Client: The target is a bacterial TIGR02450 family Trp-rich protein: MNYLKTKWTSVEKINGWRHYEVRNVHKKNKKLELFSVCDRNNSIMVDLNEIKDKTKWIPGWKEIV

The starting antibody Fv, with chains H: and L: each numbered sequentially, is: VH: QVQLQQPGAELVMPGASVKLSCKASGYTFTDGLMHWVKQRPGEGLEWIGEIFLLVGDTNDNQKFKGKATLTVDKSSSTAYMQLSSLTSEDSAVYYCARNSGGGQRPGYIDYWGQGTSVTVSS VL: DIQMTQSPSSLSASLGGKVTITCKASQDINDALAWYQHKPGKGPRLLIHYANKLQPGIPSRFSGSGSGRDYSFSISNLEPVDIATYYCLQSFRFPTFGAGTKLELK

Folding the sequences together gives this model.
Amino acid sequence: MNYLKTKWTSVEKINGWRHYEVRNVHKKNKKLELFSVCDRNNSIMVDLNEIKDKTKWIPGWKEIV
Amino acid sequence: QVQLQQPGAELVMPGASVKLSCKASGYTFTDGLMHWVKQRPGEGLEWIGEIFLLVGDTNDNQKFKGKATLTVDKSSSTAYMQLSSLTSEDSAVYYCARNSGGGQRPGYIDYWGQGTSVTVSS
Amino acid sequence: DIQMTQSPSSLSASLGGKVTITCKASQDINDALAWYQHKPGKGPRLLIHYANKLQPGIPSRFSGSGSGRDYSFSISNLEPVDIATYYCLQSFRFPTFGAGTKLELK
Repeated sequence: MNYLKTKWTSVEKINGWRHYEVRNVHKKNKKLELFSVCDRNNSIMVDLNEIKDKTKWIPGWKEIV
Repeated sequence: QVQLQQPGAELVMPGASVKLSCKASGYTFTDGLMHWVKQRPGEGLEWIGEIFLLVGDTNDNQKFKGKATLTVDKSSSTAYMQLSSLTSEDSAVYYCARNSGGGQRPGYIDYWGQGTSVTVSS
Repeated sequence: DIQMTQSPSSLSASLGGKVTITCKASQDINDALAWYQHKPGKGPRLLIHYANKLQPGIPSRFSGSGSGRDYSFSISNLEPVDIATYYCLQSFRFPTFGAGTKLELK
């Protein structure tokens, strides 16, 4: 799976935000760098195993009900 | 195909407010940022701000804080910008514009509306 | 804020000729630069994104180059349809435009 440019929603807020986009892929470290849609200075590093955990991450930019 | 529909013109009185619309079609409306851009006659383009259409979060150019308010109506696929306390300096063409996906890099504006010409009468 | 210094402010050139416009950023913008054509009465038109990526449907006589802080945009084989104002835009941080370059034909 190519994660670059993929859009994600965190089930819990991270640094006050839920909606992220993958901007960098670190294949050897098995990490993704995600940037907040609304705060260009807010980036997070997420393990490939974590992004696949559907209790923590939803594919796409979705509303949390 | 992506379309951003804006009214052609608005004539408004000094001191009043005006709410400009931008109706989107041809893509998933809530799937990105919408930008607003100002151009005064004979001048260049100036970024006003952006809104994340899904939830209504905004980032605004500090120059326009208190002047411009960005909102969204998801049910009608319409973004709005309200301009308050109008003066002659607000007479301009106002564009809405869609942000593309970013990938490894920040997104870029890829589609523009045709603009609304706002004239503040004196 | 990232400031974009666009040069020149205006150009006069002959049909069939070539022009070059530059934009200099106040800091490194990592190729997050786009070029737009703007004609009166229309919305701006995206020509080039990420410094040198030609948008689909844009003629190859338009080109972009540069990196870091220094970027260039060129039009070769100038046609009357190219009479317009051209802008650069950085999107590395909150977007800012260059001041624009008005292109006229001799």

Consultant: Every structure and outcome here is computed rather than measured.

Client: The starting design has no reliable pose, so H:Arg105 in CDR-H3 has no assignable contacts. Does H: arginine 105 to aspartate improve binding?

Consultant: Yes, in the prediction, and this candidate becomes the template. H:Asp105 only grazes target Lys5 and Lys7. Removing a positive charge near two lysines plausibly eases repulsion.

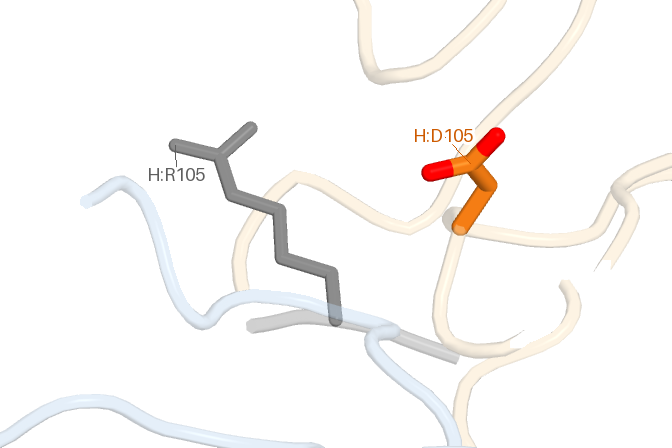
H: arginine 105 to aspartate, with the old side chain gray and the new orange; target residues, blue elsewhere, are too distant to draw. Here and below, any dashes link polar atoms that lie close in one sampled model; the text counts only contacts that most of the models share.

Client: L:Phe92 in CDR-L3 rests against target Arg23 and hydrogen-bonds to it through the backbone. What would you expect L: phenylalanine 92 to tyrosine to do to binding?

Consultant: Probably strengthen it, so the template takes this edit. Tyrosine keeps both contacts and adds packing and a hydrogen bond with target Asn24, presumably through its hydroxyl.

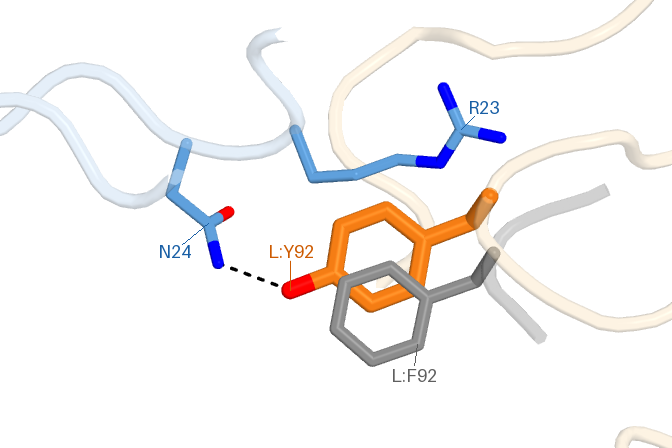
L: phenylalanine 92 to tyrosine, beside target Arg23 and Asn24.

Client: H:Pro106 lies against target Lys5 and Thr6, and L:Tyr50 against target Leu4 and Lys5. True or false: H: proline 106 to asparagine with L: tyrosine 50 to asparagine changes binding very little.

Consultant: False; predicted binding deteriorates sharply. H:Asn106 keeps only Lys5, which L:Asn50 scarcely reaches. H:Gly107 gains a backbone hydrogen bond to that lysine, apparently too little to replace the lost packing. Neither edit can be blamed alone.

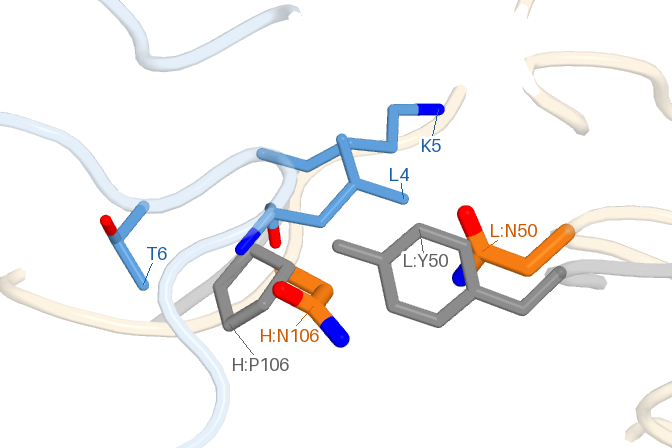
H: proline 106 and L: tyrosine 50 to asparagine, near target Leu4, Lys5 and Thr6.

Client: H:Gln104 touches target Met1 and Pro59 and forms a backbone-to-backbone hydrogen bond with target Lys7. Does H: glutamine 104 to tyrosine tend to improve or spoil binding?

Consultant: It tends to spoil it in the model. Tyrosine keeps Met1 and Pro59 and adds target Trp8, but the Lys7 bond disappears, while H:Gly107 pairs with the target Lys5 backbone. The ring may shift the loop.

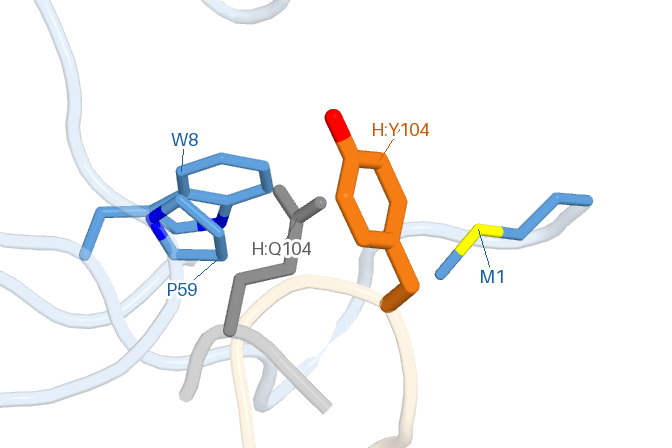
H: glutamine 104 to tyrosine, near target Met1, Trp8 and Pro59.

Client: H:Asn59 hydrogen-bonds to the target Val37 backbone and touches target Cys38. Would H: asparagine 59 to leucine strengthen the grip, together with H: proline 106 to methionine at the contact with target Lys5 and Thr6?

Consultant: No, the predicted grip weakens. Leucine contacts target Cys38 and Arg40, but its side chain cannot hydrogen-bond. Methionine meets target Lys5, Lys7 and Glu21 and bonds to the Lys5 backbone. Meanwhile H:Ser100 and H:Gly101 lose their backbone bonds to Lys7, and H:Leu54 leaves target His19. Those losses may outweigh the gains.

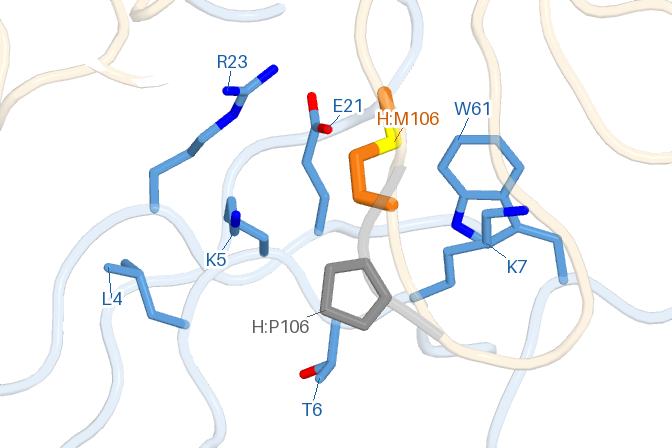
H: proline 106 to methionine, near target Lys5, Thr6, Lys7 and Glu21.

Client: H:Gly32 just brushes target Trp61, while H:Phe52 in CDR-H2 nestles among target His19, Val37, Cys38 and Trp61. Does H: glycine 32 to alanine with H: phenylalanine 52 to tryptophan improve binding?

Consultant: No, predicted binding is far worse, with no reliable pose. Both edits add bulk near Trp61, so crowding is plausible, though this candidate cannot separate them.

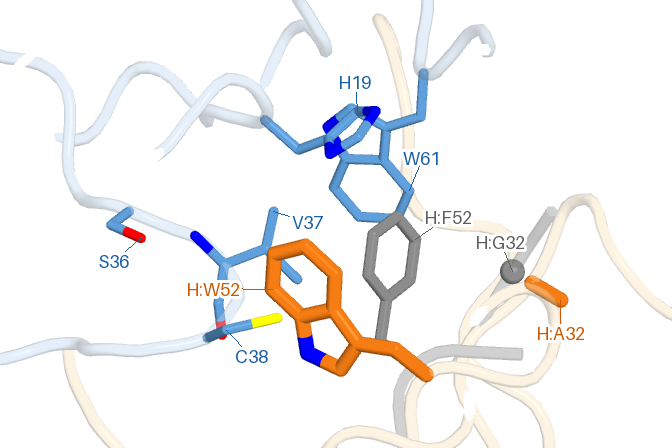
H: glycine 32 to alanine and H: phenylalanine 52 to tryptophan, overlaid on the template's pose near target His19, Val37, Cys38 and Trp61.

Client: H:Gln104 still contacts target Met1, Lys7 and Pro59. What do you expect from H: glutamine 104 to lysine?

Consultant: Probably much weaker binding; the model finds no dependable pose. A positive charge near target Lys7 may be unwelcome.

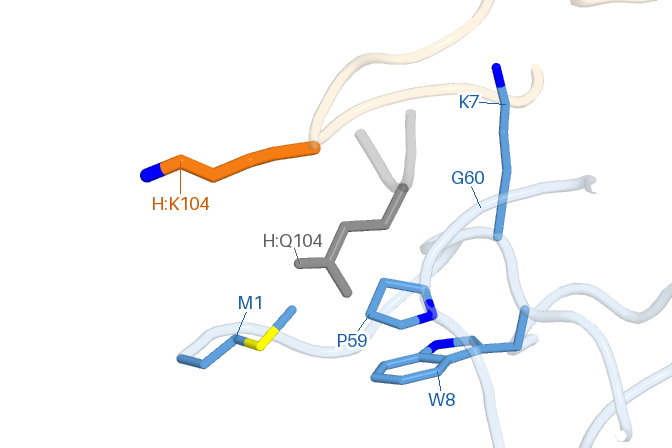
H: glutamine 104 to lysine, overlaid on the template's pose near target Met1, Lys7 and Pro59.

Client: True or false: H: phenylalanine 52 to tryptophan alone, amid target His19, Val37, Cys38 and Trp61, changes binding very little.

Consultant: False; predicted binding deteriorates greatly and the pose becomes uncertain. This edit suffices without H:Ala32, suggesting that the site fits one ring but not two.

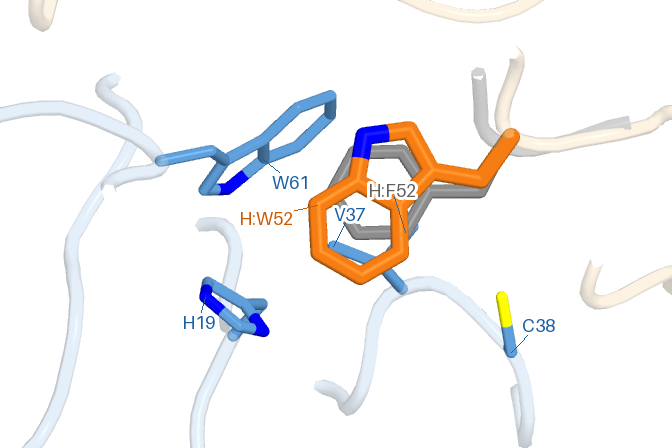
H: phenylalanine 52 to tryptophan, among target His19, Val37, Cys38 and Trp61.

Client: L:Ser91 hydrogen-bonds to target Lys5. Does L: serine 91 to histidine help or spoil binding?

Consultant: It spoils predicted binding badly, leaving no trustworthy pose. A ring may not fit where the small hydroxyl meets the lysine.

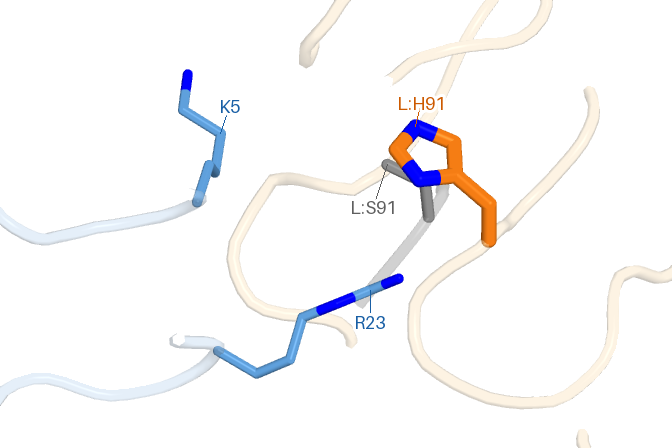
L: serine 91 to histidine, near target Lys5 and Arg23.

Client: H:Gly103 lightly touches target Lys7, Gly60 and Trp61. Would H: glycine 103 to isoleucine tighten the grip?

Consultant: No, the modelled grip is far weaker. Isoleucine reaches target Met1, Thr6, Trp8 and Pro59, but H:Gly101 and H:Gln104 lose their backbone bonds to Lys7, and H:Asn59 its bond to target Val37. The loop probably needs glycine's small size or flexibility.

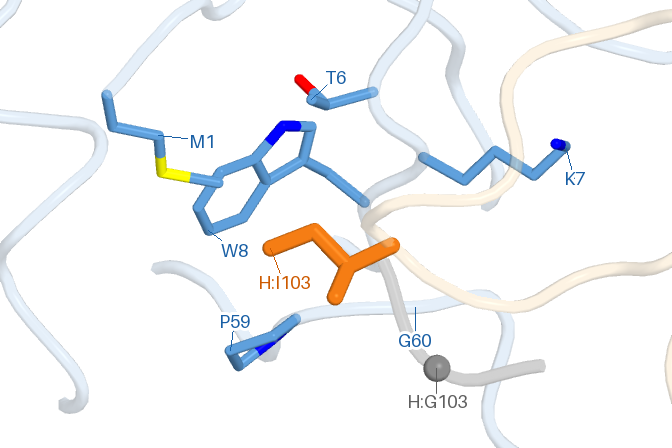
H: glycine 103 to isoleucine, near target Met1, Thr6, Lys7, Trp8 and Pro59.

Client: L:Ser91 bonds to target Lys5, and L:Tyr92 to target Arg23 and Asn24. Does L: serine 91 to asparagine with L: tyrosine 92 to arginine improve binding?

Consultant: No, it is predicted to be much worse, without a credible pose. Asparagine may crowd Lys5, or arginine may repel Arg23; their shares are unknown.

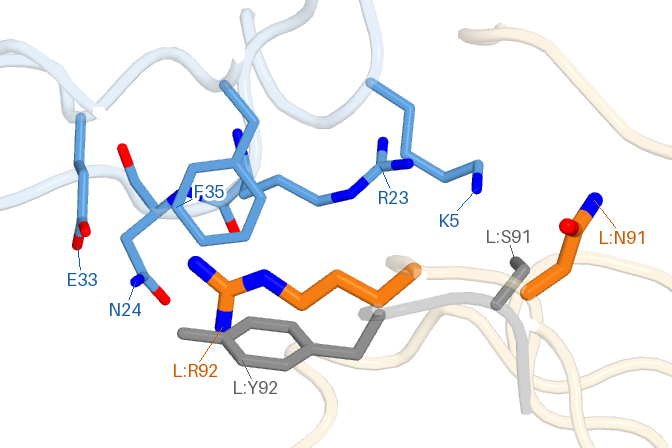
L: serine 91 to asparagine and L: tyrosine 92 to arginine, overlaid on the template's pose near target Lys5, Arg23 and Asn24.

Client: H:Leu33 in CDR-H1 leans on target Trp61. What should H: leucine 33 to valine do to binding?

Consultant: Probably weaken it greatly. Valine still touches Trp61, so the contacts do not explain the drop. Its shorter reach is one possibility.

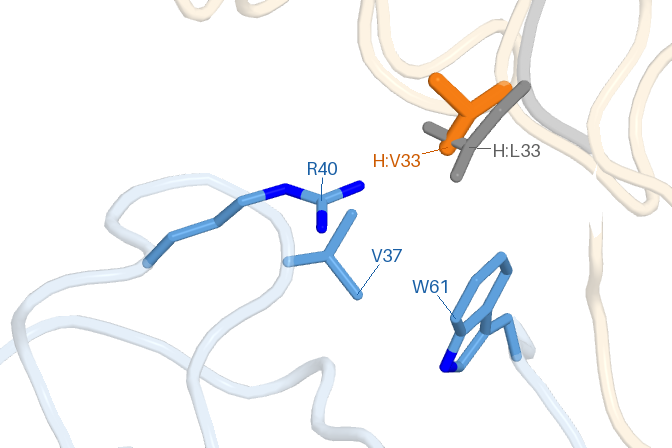
H: leucine 33 to valine, near target Val37, Arg40 and Trp61.

Client: H:Asp57 sits against target Cys38, and L:Arg93 against target Phe35. True or false: H: aspartate 57 to alanine with L: arginine 93 to asparagine changes binding very little.

Consultant: False; predicted binding improves greatly, and both edits enter the template. Alanine keeps Cys38, while L:Asn93 makes a backbone hydrogen bond to target Arg40. H:Asn59 gains a bond to the Arg40 backbone, H:Leu33 reaches target Val37, and H:Val55 meets Cys38. Shedding two charges may let this target loop settle closer, though neither edit can be credited alone.

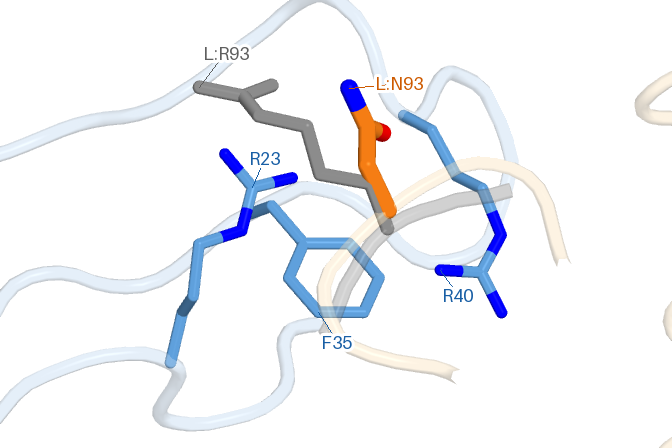
L: arginine 93 to asparagine, near target Arg23, Phe35 and Arg40.

Client: H:Gln104 contacts target Met1, Lys7 and Pro59, whereas L:Ala32 has no steady partner. Does H: glutamine 104 to aspartate with L: alanine 32 to leucine improve or spoil binding?

Consultant: It tends to spoil predicted binding. Leucine reaches target Leu4, Lys5 and Arg23, but aspartate keeps only Pro59, and H:Asp105 also loses a backbone bond to Lys7. The losses in CDR-H3 seem the likelier cause.

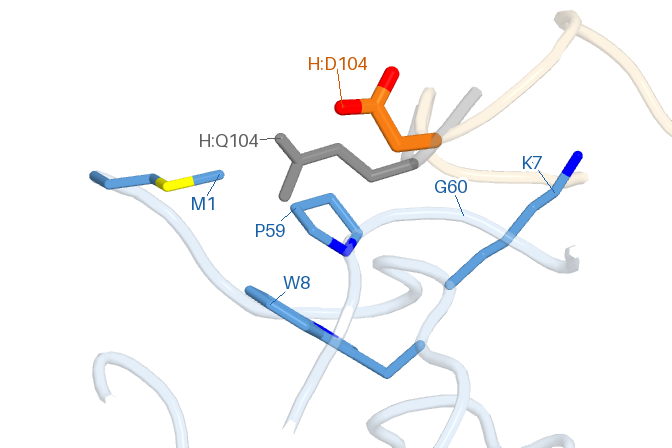
H: glutamine 104 to aspartate, near target Met1, Lys7 and Pro59.

Client: Would L: alanine 32 to leucine alone, at that unengaged position, strengthen the grip?

Consultant: No, predicted binding stays roughly where it was, and the template keeps alanine. Leucine's contacts with target Leu4 and Lys5 apparently add little. That points to H:Asp104 as the previous candidate's problem.

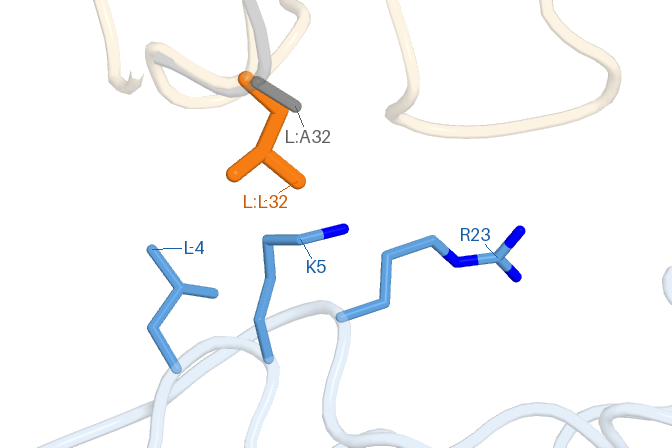
L: alanine 32 to leucine, near target Leu4, Lys5 and Arg23.

Client: H:Pro106 still rests on target Lys5 and Thr6. Does H: proline 106 to valine improve binding?

Consultant: No, it is roughly neutral in the model, so proline stays. Valine bonds to the Lys5 backbone and touches target Lys5, Glu21 and Trp61. H:Asp31 gains a salt bridge and backbone bond with target Lys7, but H:Ser100 loses its Lys7 bond, H:Leu33 leaves target Val37, and H:Leu54 leaves target Lys62. Gains and losses seem to cancel.

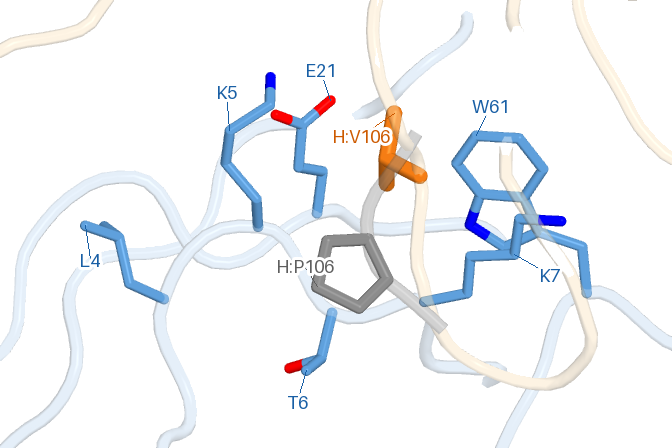
H: proline 106 to valine, near target Lys5, Thr6, Glu21 and Trp61.

Client: H:Gln104 and H:Asp105 both bond to target Lys7 through their backbones, and the glutamine touches target Met1 and Pro59. What would H: glutamine 104 to aspartate with H: aspartate 105 to arginine do?

Consultant: Probably weaken binding. Both backbone bonds and the Pro59 contact survive, but Met1 is lost and positive charge returns near the target's lysines. Either could be responsible.

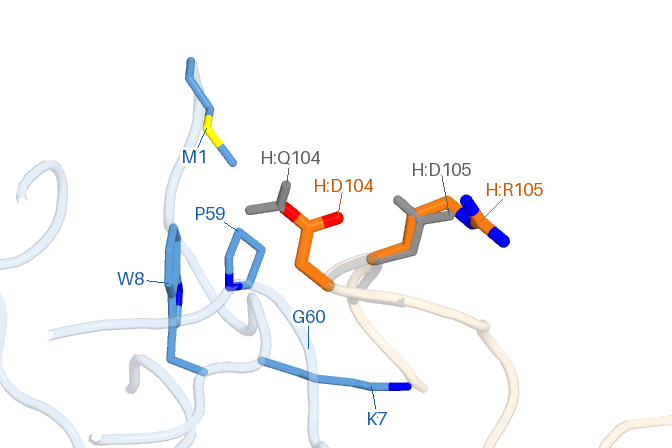
H: glutamine 104 to aspartate and H: aspartate 105 to arginine, near target Met1, Lys7 and Pro59.

Client: H:Leu33 now touches target Val37 and Trp61. True or false: H: leucine 33 to tyrosine changes binding very little.

Consultant: True, as predicted, and leucine stays. Tyrosine gives up Trp61 but keeps Val37 and hydrogen-bonds to its backbone, apparently an even trade.

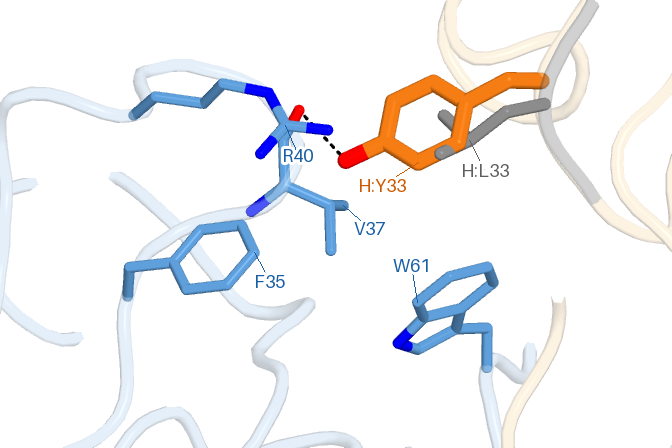
H: leucine 33 to tyrosine, near target Val37 and Trp61.

Client: Which design is best overall?

Consultant: The template carrying H:Ala57, H:Asp105, L:Tyr92 and L:Asn93, which has a confidently modelled interface and far better predicted binding than the start: VH: QVQLQQPGAELVMPGASVKLSCKASGYTFTDGLMHWVKQRPGEGLEWIGEIFLLVGATNDNQKFKGKATLTVDKSSSTAYMQLSSLTSEDSAVYYCARNSGGGQDPGYIDYWGQGTSVTVSS VL: DIQMTQSPSSLSASLGGKVTITCKASQDINDALAWYQHKPGKGPRLLIHYANKLQPGIPSRFSGSGSGRDYSFSISNLEPVDIATYYCLQSYNFPTFGAGTKLELK

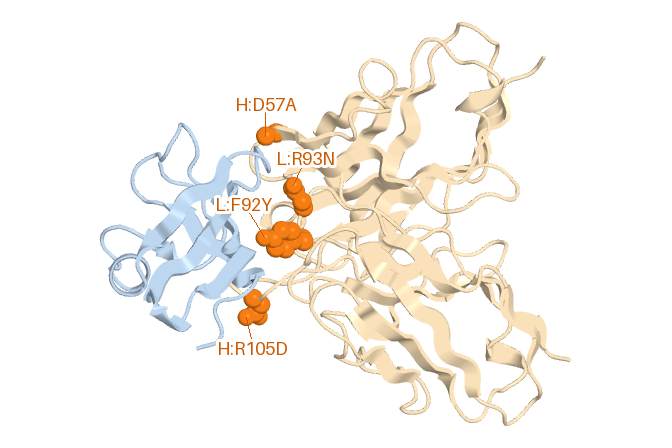
The final complex, with the target pale blue, the binder pale orange and side chains differing from the start as orange spheres.

Client: What does this target want from a binder?

Consultant: The predictions favor a CDR-H3 whose backbone holds target Lys7 through H:Ser100, H:Gly101, H:Gln104 and H:Asp105. Keep glycine at H:103, glutamine at H:104 against target Met1 and Pro59, and proline or valine at H:106.

They also favor nonpolar packing around target His19, Val37, Cys38 and Trp61, centered on H:Phe52 and supported by H:Leu54, H:Val55, H:Ala57 and leucine or tyrosine at H:33. Target Arg40 takes a salt bridge from H:Glu50, hydrogen bonds from H:Asn59 and L:Asn93, and packing from L:Phe94. L:Tyr92 and L:Asn30 hydrogen-bond to target Arg23 and Asn24, while L:Tyr50 covers target Leu4 and Lys5.

The predictions argue against positive charge at H:104 or H:105, extra bulk at H:52, H:103 or L:91, and valine at H:33. New packing tends not to pay when it costs the backbone bonds to target Lys7.